Designing a minibinder for a Klebsiella LuxR-type regulator

The surface this binder covers is a stretch of helices and loops on a LuxR C-terminal-related transcriptional regulator from Klebsiella variicola. Leucine, methionine and aromatic side chains make much of it oily, with serines, lysines and other polar residues around them. The binder, 63 residues long, meets it with four strands and their neighboring loops. Nothing here was measured: every structure and every effect on binding comes from computation.

Target sequence: MKAVSFFTKDDLFSESIVNFLKANEIHAVQYNIEKASVGSFETNEELIVVNLCSRFKYSLFAILSLNSMASKIKKRVIFICTSEIQSFYYEVVDVNDFYFLLVDKKYTHPEVKDLFYGHNIKRKANKRLTKRECLIFMMVIYGASITNVSKSMGVDYKTISTHVRNSCYKLNENNIRCIHKKLHFY

Starting binder sequence: MLKIKGKILLIIRQSPDTIYVVYKEGDEIKVEKGEIPSEEEIKEIEKFAEKENIPFIDLLDFD

A model of the two together, with the target as the first chain:
């Protein structure tokens, strides 16, 4: 039975995923996504599984952390999400080897094996955030105003606003409020 | 060490000598820029963030 690192919140949904993986001969070692730092993703298990059905800020933090670690983390990453939010996150994910496991799709046992251990490697999306966009966007996601970001960085308000808008466009959203509303579980 | 008065929400390393800290002070969210940390100071900040379960993003290797 192969072991995977499962970054999630400890709830009934996560228990159902653990049971689903176990039924497919995959042992999940759970890690708390809400307590993860960047270094937390360097685990001993063979693959990384991330619950993107977690609250938006923790899900986005996990993706951006894994992106920043792409040179160190060579493991396959399996992102758990709905088909609706897959397209949103697909544009942001920039890791070497990843797949989405869709909670609104039914899988056969061979399909799950192929997803986790198959040879197909999904290419990264070209609409990734730049380093500066990532910096600014994450601060805004955690509640900083554009004015506060502008003051702290010593960068013109208009320039910060442009970076936020570009980040929203890369995530296929009109503005930051739309992102929160669409992906936020309250 | 970071001299932040309030609950730290996020720490981001932008460059070898620059971090940003997003924190809550009362009902207000603020951002503090920290300049010129040594590698020793960065390691201390990483350890602090892990101990306190604060998200820490290192953008130094971001491409």
């Amino acid at each position: 039975m192969k072991a995977v690192s499962f970054f999630t919140k400890d709830d009934l949904f996560s228990e159902s995923i653990v049971n689903f993986l176990k039924a497919n001969e995959i042992h999940a070692v759970q890690y708390n996504i809400e307590k993860a730092s960047v270094g937390s993703f360097e685990t001993n298990e063979e693959l990384i599984v991330v619950n993107l059905c977690s609250r938006f800020k923790y899900s986005l933090f996990a993706i951006l952390s894994l992106n920043s670690m792409a040179s160190k983390i060579k493991k396959r990453v399996i992102f758990i999400c709905t088909s609706e939010i897959q397209s949103f996150y697909y544009e942001v994910v920039d890791v070497n080897d990843f797949y989405f496991l869709l909670v609104d799709k039914k899988y056969t046992h061979p399909e799950v094996k192929d997803l986790f251990y198959g040879h197909n490697i999904k290419r990264k999306a070209n609409k990734r955030l730049t380093k500066r966009e990532c910096l600014i966007f994450m601060m805004v996601i955690y509640g900083a105003s554009i004015t506060n970001v502008s003051k702290s960085m010593g960068v013109d308000y208009k320039t910060i606003s442009t970076h936020v808008r570009n980040s929203c466009y890369k995530l296929n959203e009109n503005n930051i409020r739309c992102i929160h509303k669409k992906l936020h579980f309250y | 060490m970071l001299k932040i008065k309030g609950k730290i929400l996020l720490i981001i390393r932008q460059s070898p000598d620059t971090i940003y800290v997003v924190y809550k002070e009362g009902d207000e969210i603020k951002v503090e820029k920290g300049e010129i940390p040594s590698e020793e100071e960065i390691k201390e900040i990483e350890k602090f963030a892990e101990k306190e379960n604060i998200p820490f993003i290192d953008l130094l290797d971001f491409d």

In the starting model, binder L10, I12, Y20 and V22 cover the target helix bearing L135, M138, M139 and Y142. Binder P55 and I57 lie against target F61, while binder L59 and F62 sit by target K131. All substitutions are in the binder, and each mutant is built on and compared with the baseline, the best design up to that point.

In terms of binding, is Q14E+F62Y an improvement or a regression over the starting design? Prediction: an improvement. On the first strand, E14 keeps the glutamine's backbone hydrogen bond to target K131 and its contact with L135. In the tail loop, Y62 retains the phenylalanine's partners, target S68, T130, K131 and C134, reaches R128 and L129 as well, and hydrogen-bonds to the L129 backbone. Tyrosine's hydroxyl may suit this polar edge, and glutamate may suit the nearby lysine, but neither substitution is tested alone. Both enter the baseline.

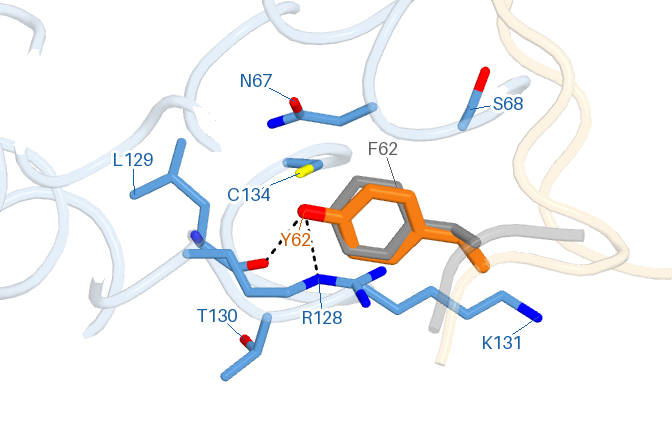
F62Y beside target R128, L129, T130, K131 and C134, with the old side chain gray, the new one orange and target residues blue. In every panel, a dashed line is a polar contact in that particular model; a bond that most other predictions lack is treated as absent in the text.

What is your verdict on E50K: tighter, looser or the same? Prediction: looser. The glutamate, on the binder's helix, has no consistent target partner, and the lysine only grazes target K35. Bringing two positive charges together could be unfavorable in this particular arrangement, though so faint a contact is thin evidence. E50 stays.

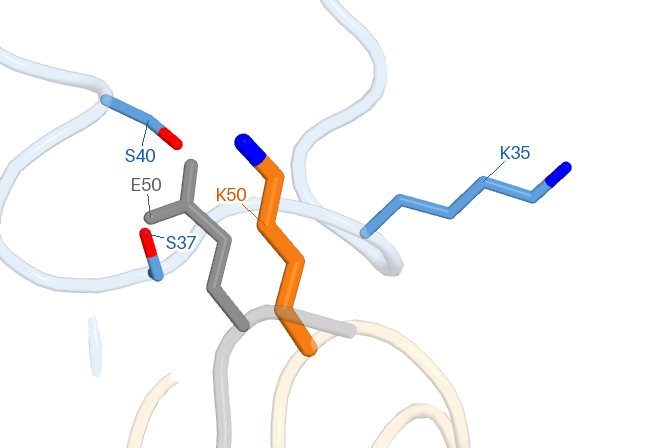
E50K with target K35, S37 and S40.

Imagine a binder that differs from the baseline only by Y20L. How would its affinity compare? Prediction: roughly unchanged. On the second strand, tyrosine spans target L135, M139, S152 and M153, whereas leucine reaches only L135 and M139. Binder L10 also picks up M139. Covering that hydrophobic pair seems to be enough, with no need for a ring. The baseline keeps Y20.

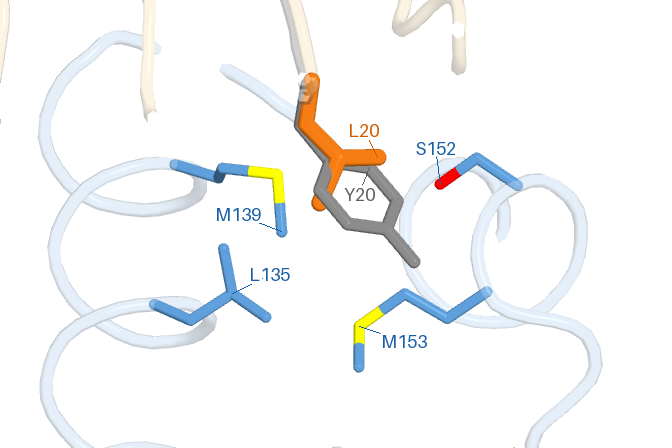
Y20L with target L135, M139, S152 and M153.

Should you expect E14D+Y20W to leave binding intact, or change it? Prediction: change it, for the worse. D14 and W20 meet the same target residues as their predecessors. Elsewhere, binder V31 shifts from target N148 toward M139, and binder N53 leaves target K35. The bulkier ring or the shorter acid might disturb the fit, but the contacts do not single out either. The pair is dropped.

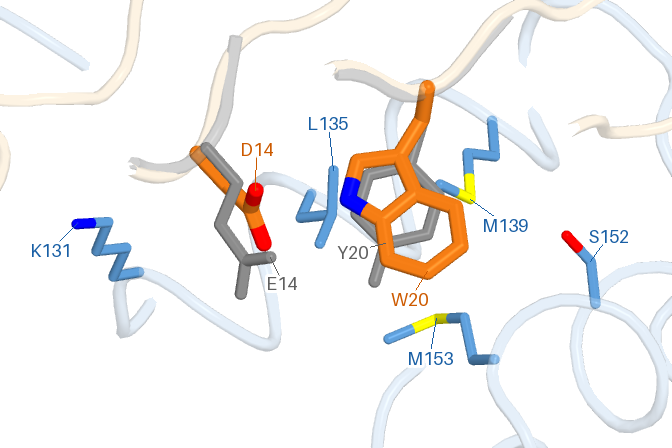
Y20W and E14D with target K131, L135, M139, S152 and M153, the old binder overlaid on the new pose.

Does D63N do anything to binding at all? Prediction: not really, it is neutral. The binder's terminal aspartate only brushes target R128, and asparagine forms a hydrogen bond to it involving the backbone. A bond at a chain end, where motion and water compete with it, may be worth little. D63 remains.

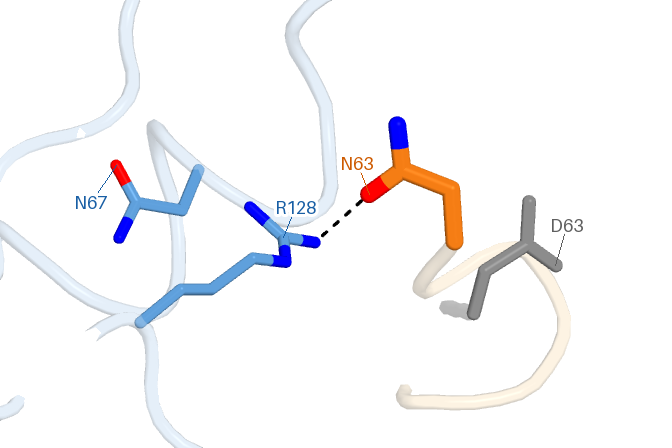
D63N with target N67 and R128.

Is V31A+Y62F a step forward or back for binding? Prediction: a step back. On the third strand, alanine gives up valine's packing against target N148 and S152, making a backbone hydrogen bond to N148 instead. F62 gains target L64 but loses R128 and the bond to the L129 backbone. Binder I29 and L59 also lose their backbone bonds to target N148 and K131. This fits a useful role for the tyrosine hydroxyl, although the smaller residue at 31 could be responsible too. Neither is kept.

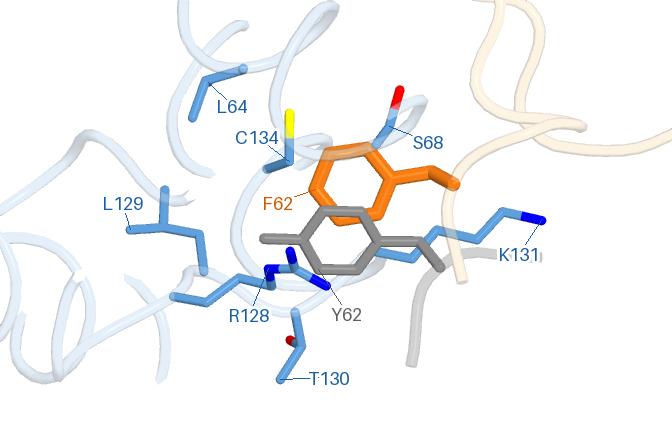
Y62F with target L64, S68, R128, L129, T130, K131 and C134.

Would you call L10A+L59M tighter, looser or the same? Prediction: looser. Alanine on the first strand still touches target Y142 but cannot reach M138 as leucine does. In the tail loop, M59 preserves the contacts with target K131, C134 and L135 and adds F61, while binder P55 loses F61. Thinner hydrophobic cover at position 10 is a plausible cause, though the methionine may contribute. Both leucines stay.

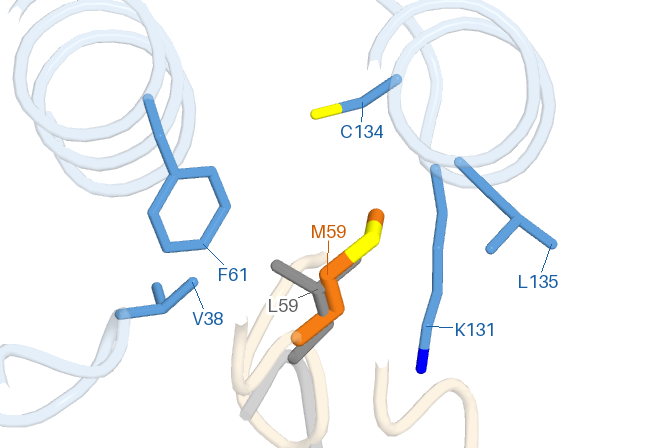
L59M with target F61, K131, C134 and L135, the old binder superimposed on the new pose.

Picture the baseline with only P55M+D63Q changed. Where would its affinity fall? Prediction: below the baseline's. M55 keeps proline's partners, target F61 and Y142, and adds target Y58. Q63 goes beyond aspartate's faint contact, touching target S68 and hydrogen-bonding to S71 and R128. Yet binder N53, L59 and Y62 lose target K35, C134 and R128, respectively. Proline's rigid ring may help shape the loop, but the pairing leaves that unproven. The mutant is set aside.

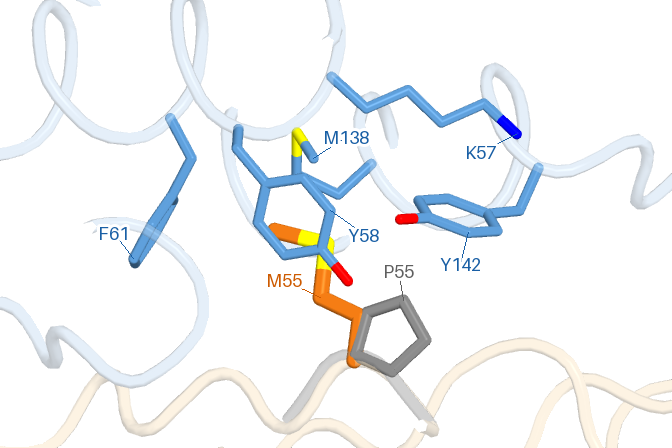
P55M with target Y58, F61 and Y142, the old binder laid over the new pose.

Will I54L+D58R preserve binding or alter it? Prediction: preserve it. Loop residue 54 goes from skimming target S37 to making a backbone hydrogen bond with it. On the fourth strand, R58 does the same with target S68 and also rests against V38. These additions bring no clear benefit, and the contacts cannot show whether the two substitutions offset each other. The baseline is unchanged.

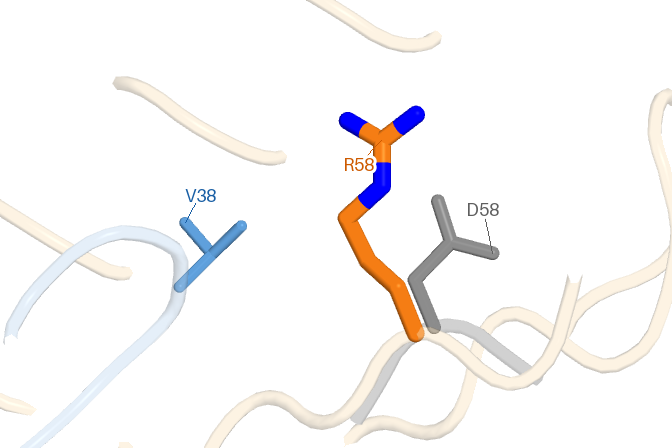
D58R with target V38.

Does L10M+I29L have any effect on binding? Prediction: yes, it weakens it greatly. M10 keeps target M138 and Y142 and extends to F61. On the third strand, L29 holds on to target G143 but loses isoleucine's contact with A144 and its backbone bond to N148. Binder Y20, V31 and P55 lose target S152, N148 and Y142, respectively. Both swaps stay hydrophobic, so shape is the likely issue, though the blame cannot be divided. Neither is carried forward.

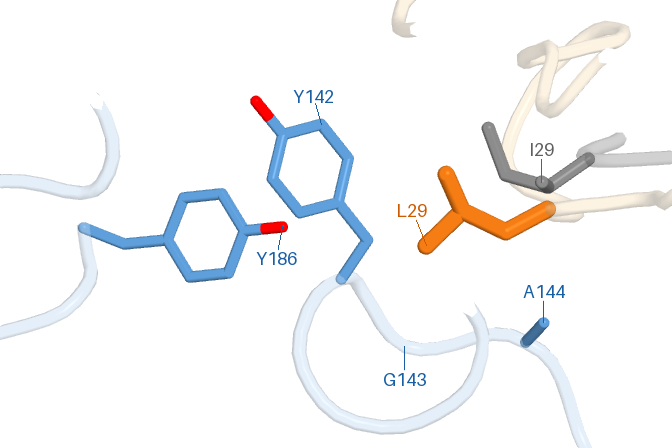
I29L with target Y142, G143, A144 and Y186.

For binding, does V22W count as an improvement or a regression? Prediction: a large regression. Valine, on the second strand, sits against target M139. Tryptophan leaves M139, lies along Y142, G143 and A144, and hydrogen-bonds to the Y142 backbone. Binder I29, which already occupies that loop, loses its bond to target N148, and binder Y20 loses S152. The large ring probably crowds a spot suited to a compact side chain. V22 stays.

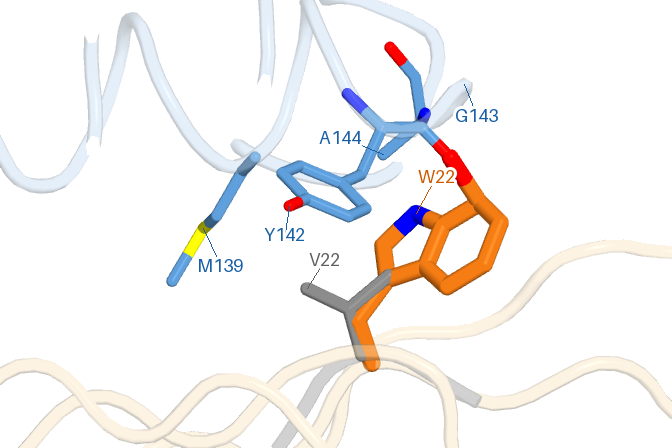
V22W with target M139, Y142, G143 and A144.

How do you judge D58K: tighter, looser or the same? Prediction: much looser. Aspartate has only a glancing contact with target S68, lysine has no lasting partner, and the binder adopts a different pose. Positive charge alone is a poor explanation, since arginine here is tolerated alongside I54L. The local contacts do not account for so large a loss. D58 is retained.

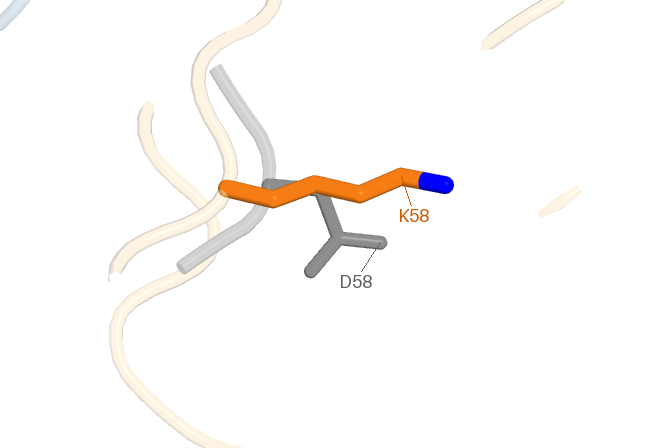
D58K with the old binder overlaid on the new pose and no target residue near enough to draw.

Suppose the only difference from the baseline is I57L. How would affinity compare? Prediction: higher affinity. This fourth-strand residue stays against target F61 but exchanges M138 for L64. Binder D58 gains a backbone hydrogen bond to target S68, and binder E50 settles against V38. Leucine is the same size as isoleucine but branches farther from the backbone, which may fit F61 and L64 better and let the strand seat more closely. I57L joins Q14E+F62Y in the baseline.

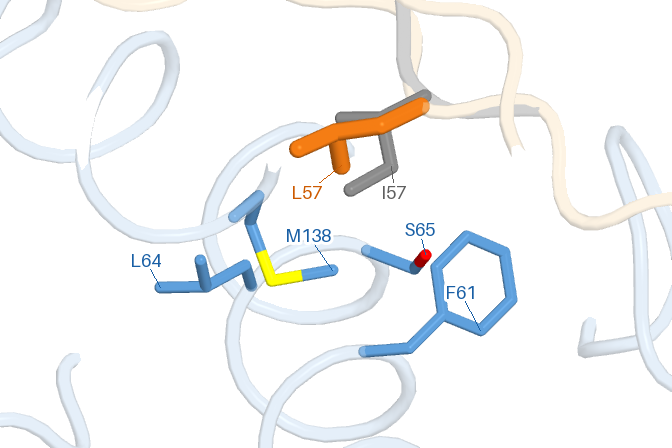
I57L with target F61, L64, S65 and M138.

Should A49T leave binding as it is, or shift it? Prediction: leave it intact. Alanine on the binder's helix is scarcely in touch with target S37, while threonine hydrogen-bonds to it. Binder F56 gains backbone bonds to target S37 and V38, but binder E50 loses V38. The new bonds may simply replace bonds to water, for little net gain. The baseline keeps A49.

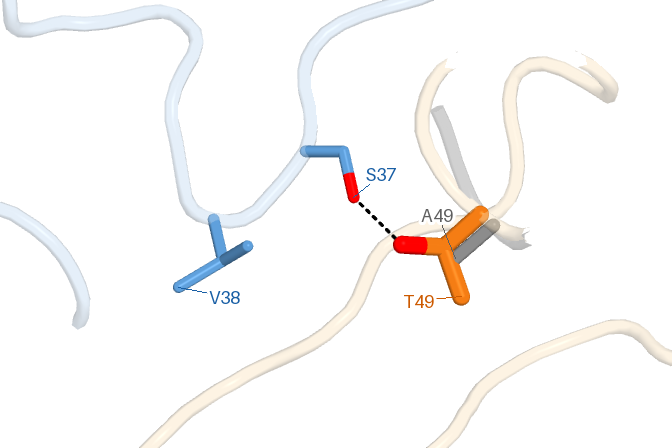
A49T with target S37 and V38.

Does L57W make any difference to binding? Prediction: yes, it weakens it. Tryptophan keeps leucine's partners, target F61 and L64, and adds V38, C134 and M138. Binder D61 gains a salt bridge to target K72. However, binder E46 and E50 come away from target V38, and binder I54 loses its bond to S37. The ring seems to wedge neighboring parts of the binder off the surface. L57 stays.

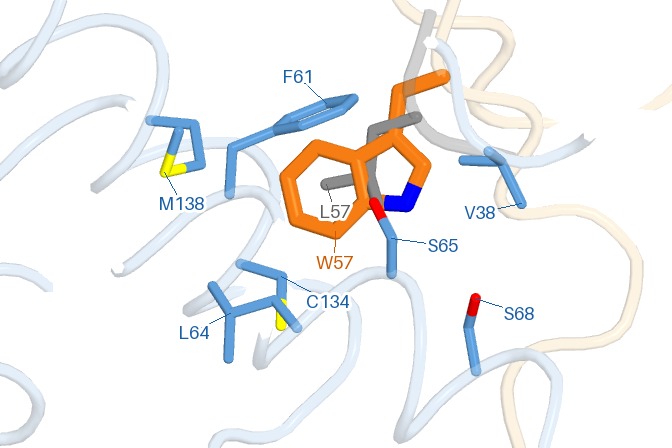
L57W with target V38, F61, L64, C134 and M138.

Against the baseline, is E50K+D63N better or worse at binding? Prediction: neither; it performs on par. K50 lies against target V38, as glutamate does in this baseline. N63 trades aspartate's salt bridge to target R128 for a passing touch, so that bridge appears dispensable. The earlier penalty for E50K does not show here, perhaps because residue 50 now meets V38 rather than K35, although D63N also differs. The pair is not adopted.

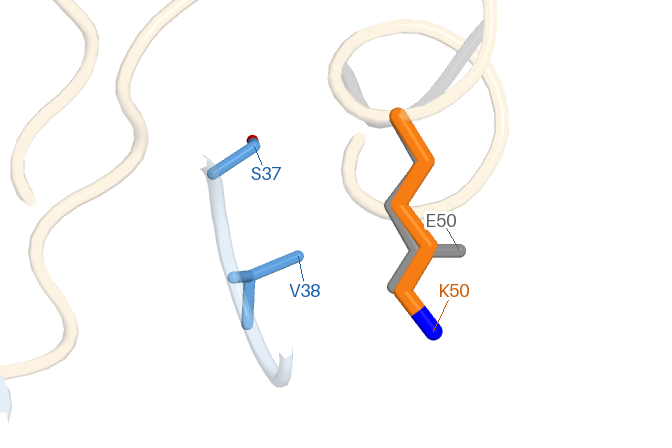
E50K with target S37 and V38.

What verdict would you give K30H+I54Y: tighter, looser or the same? Prediction: looser. On the third strand, histidine only grazes target N148, just as lysine does. Y54 keeps isoleucine's backbone bond to target S37. Binder E50 loses V38, but it does so in the neutral A49T mutant too, so the contacts offer no clear explanation. Neither substitution is kept.

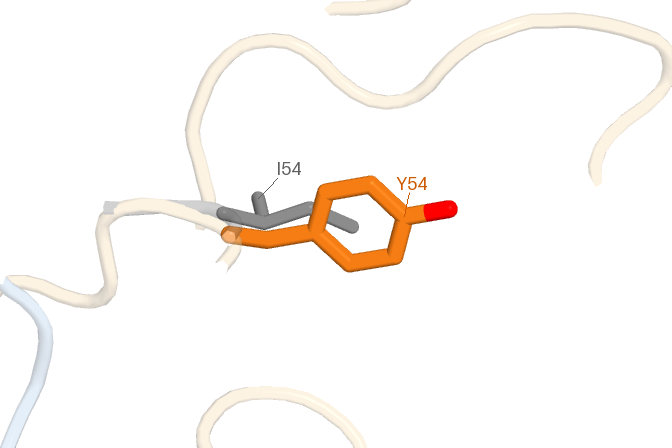
I54Y, with no target residue close enough to be shown.

The best design overall carries Q14E+I57L+F62Y. It is predicted to bind far better than the starting binder, and its modelled interface is confident.

Final binder sequence: MLKIKGKILLIIRESPDTIYVVYKEGDEIKVEKGEIPSEEEIKEIEKFAEKENIPFLDLLDYD

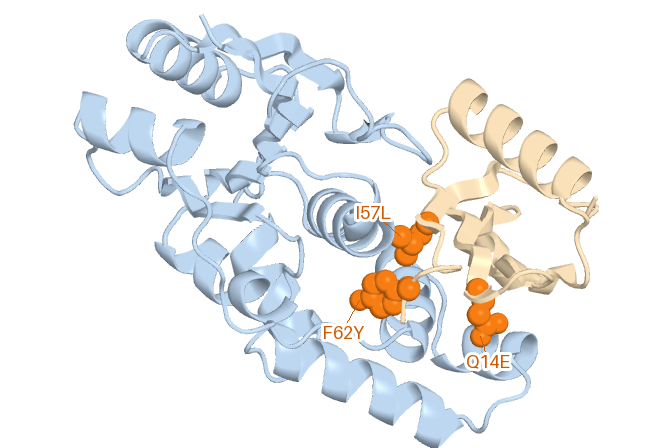
The whole final complex, with the target pale blue, the binder pale orange and the side chains that differ from the start as orange spheres.

The predictions favor a binder that covers this target's hydrophobic residues with closely fitting side chains. Binder L10, I12, Y20 and V22 carry the interface over target L135, M138, M139 and Y142, with I29 and V31 extending it to G143, A144, N148 and S152. Position 22 does best small, while position 20 accepts leucine or tyrosine. At 57, leucine against target F61 and L64 is the one gain traced to a single substitution. Keeping L10, I29, V31, P55 and L59 is the cautious choice, though each was changed only as part of a pair.

At the polar edge around target R128 to K131, the models favor tyrosine at binder position 62 together with glutamate at 14. They give no clear reward for extra hydrogen bonds from positions 49 or 63. They argue against tryptophan at 22 or 57, where a wider reach comes with lost contacts elsewhere, against lysine at 58, and against lysine at 50 when it lies near target K35.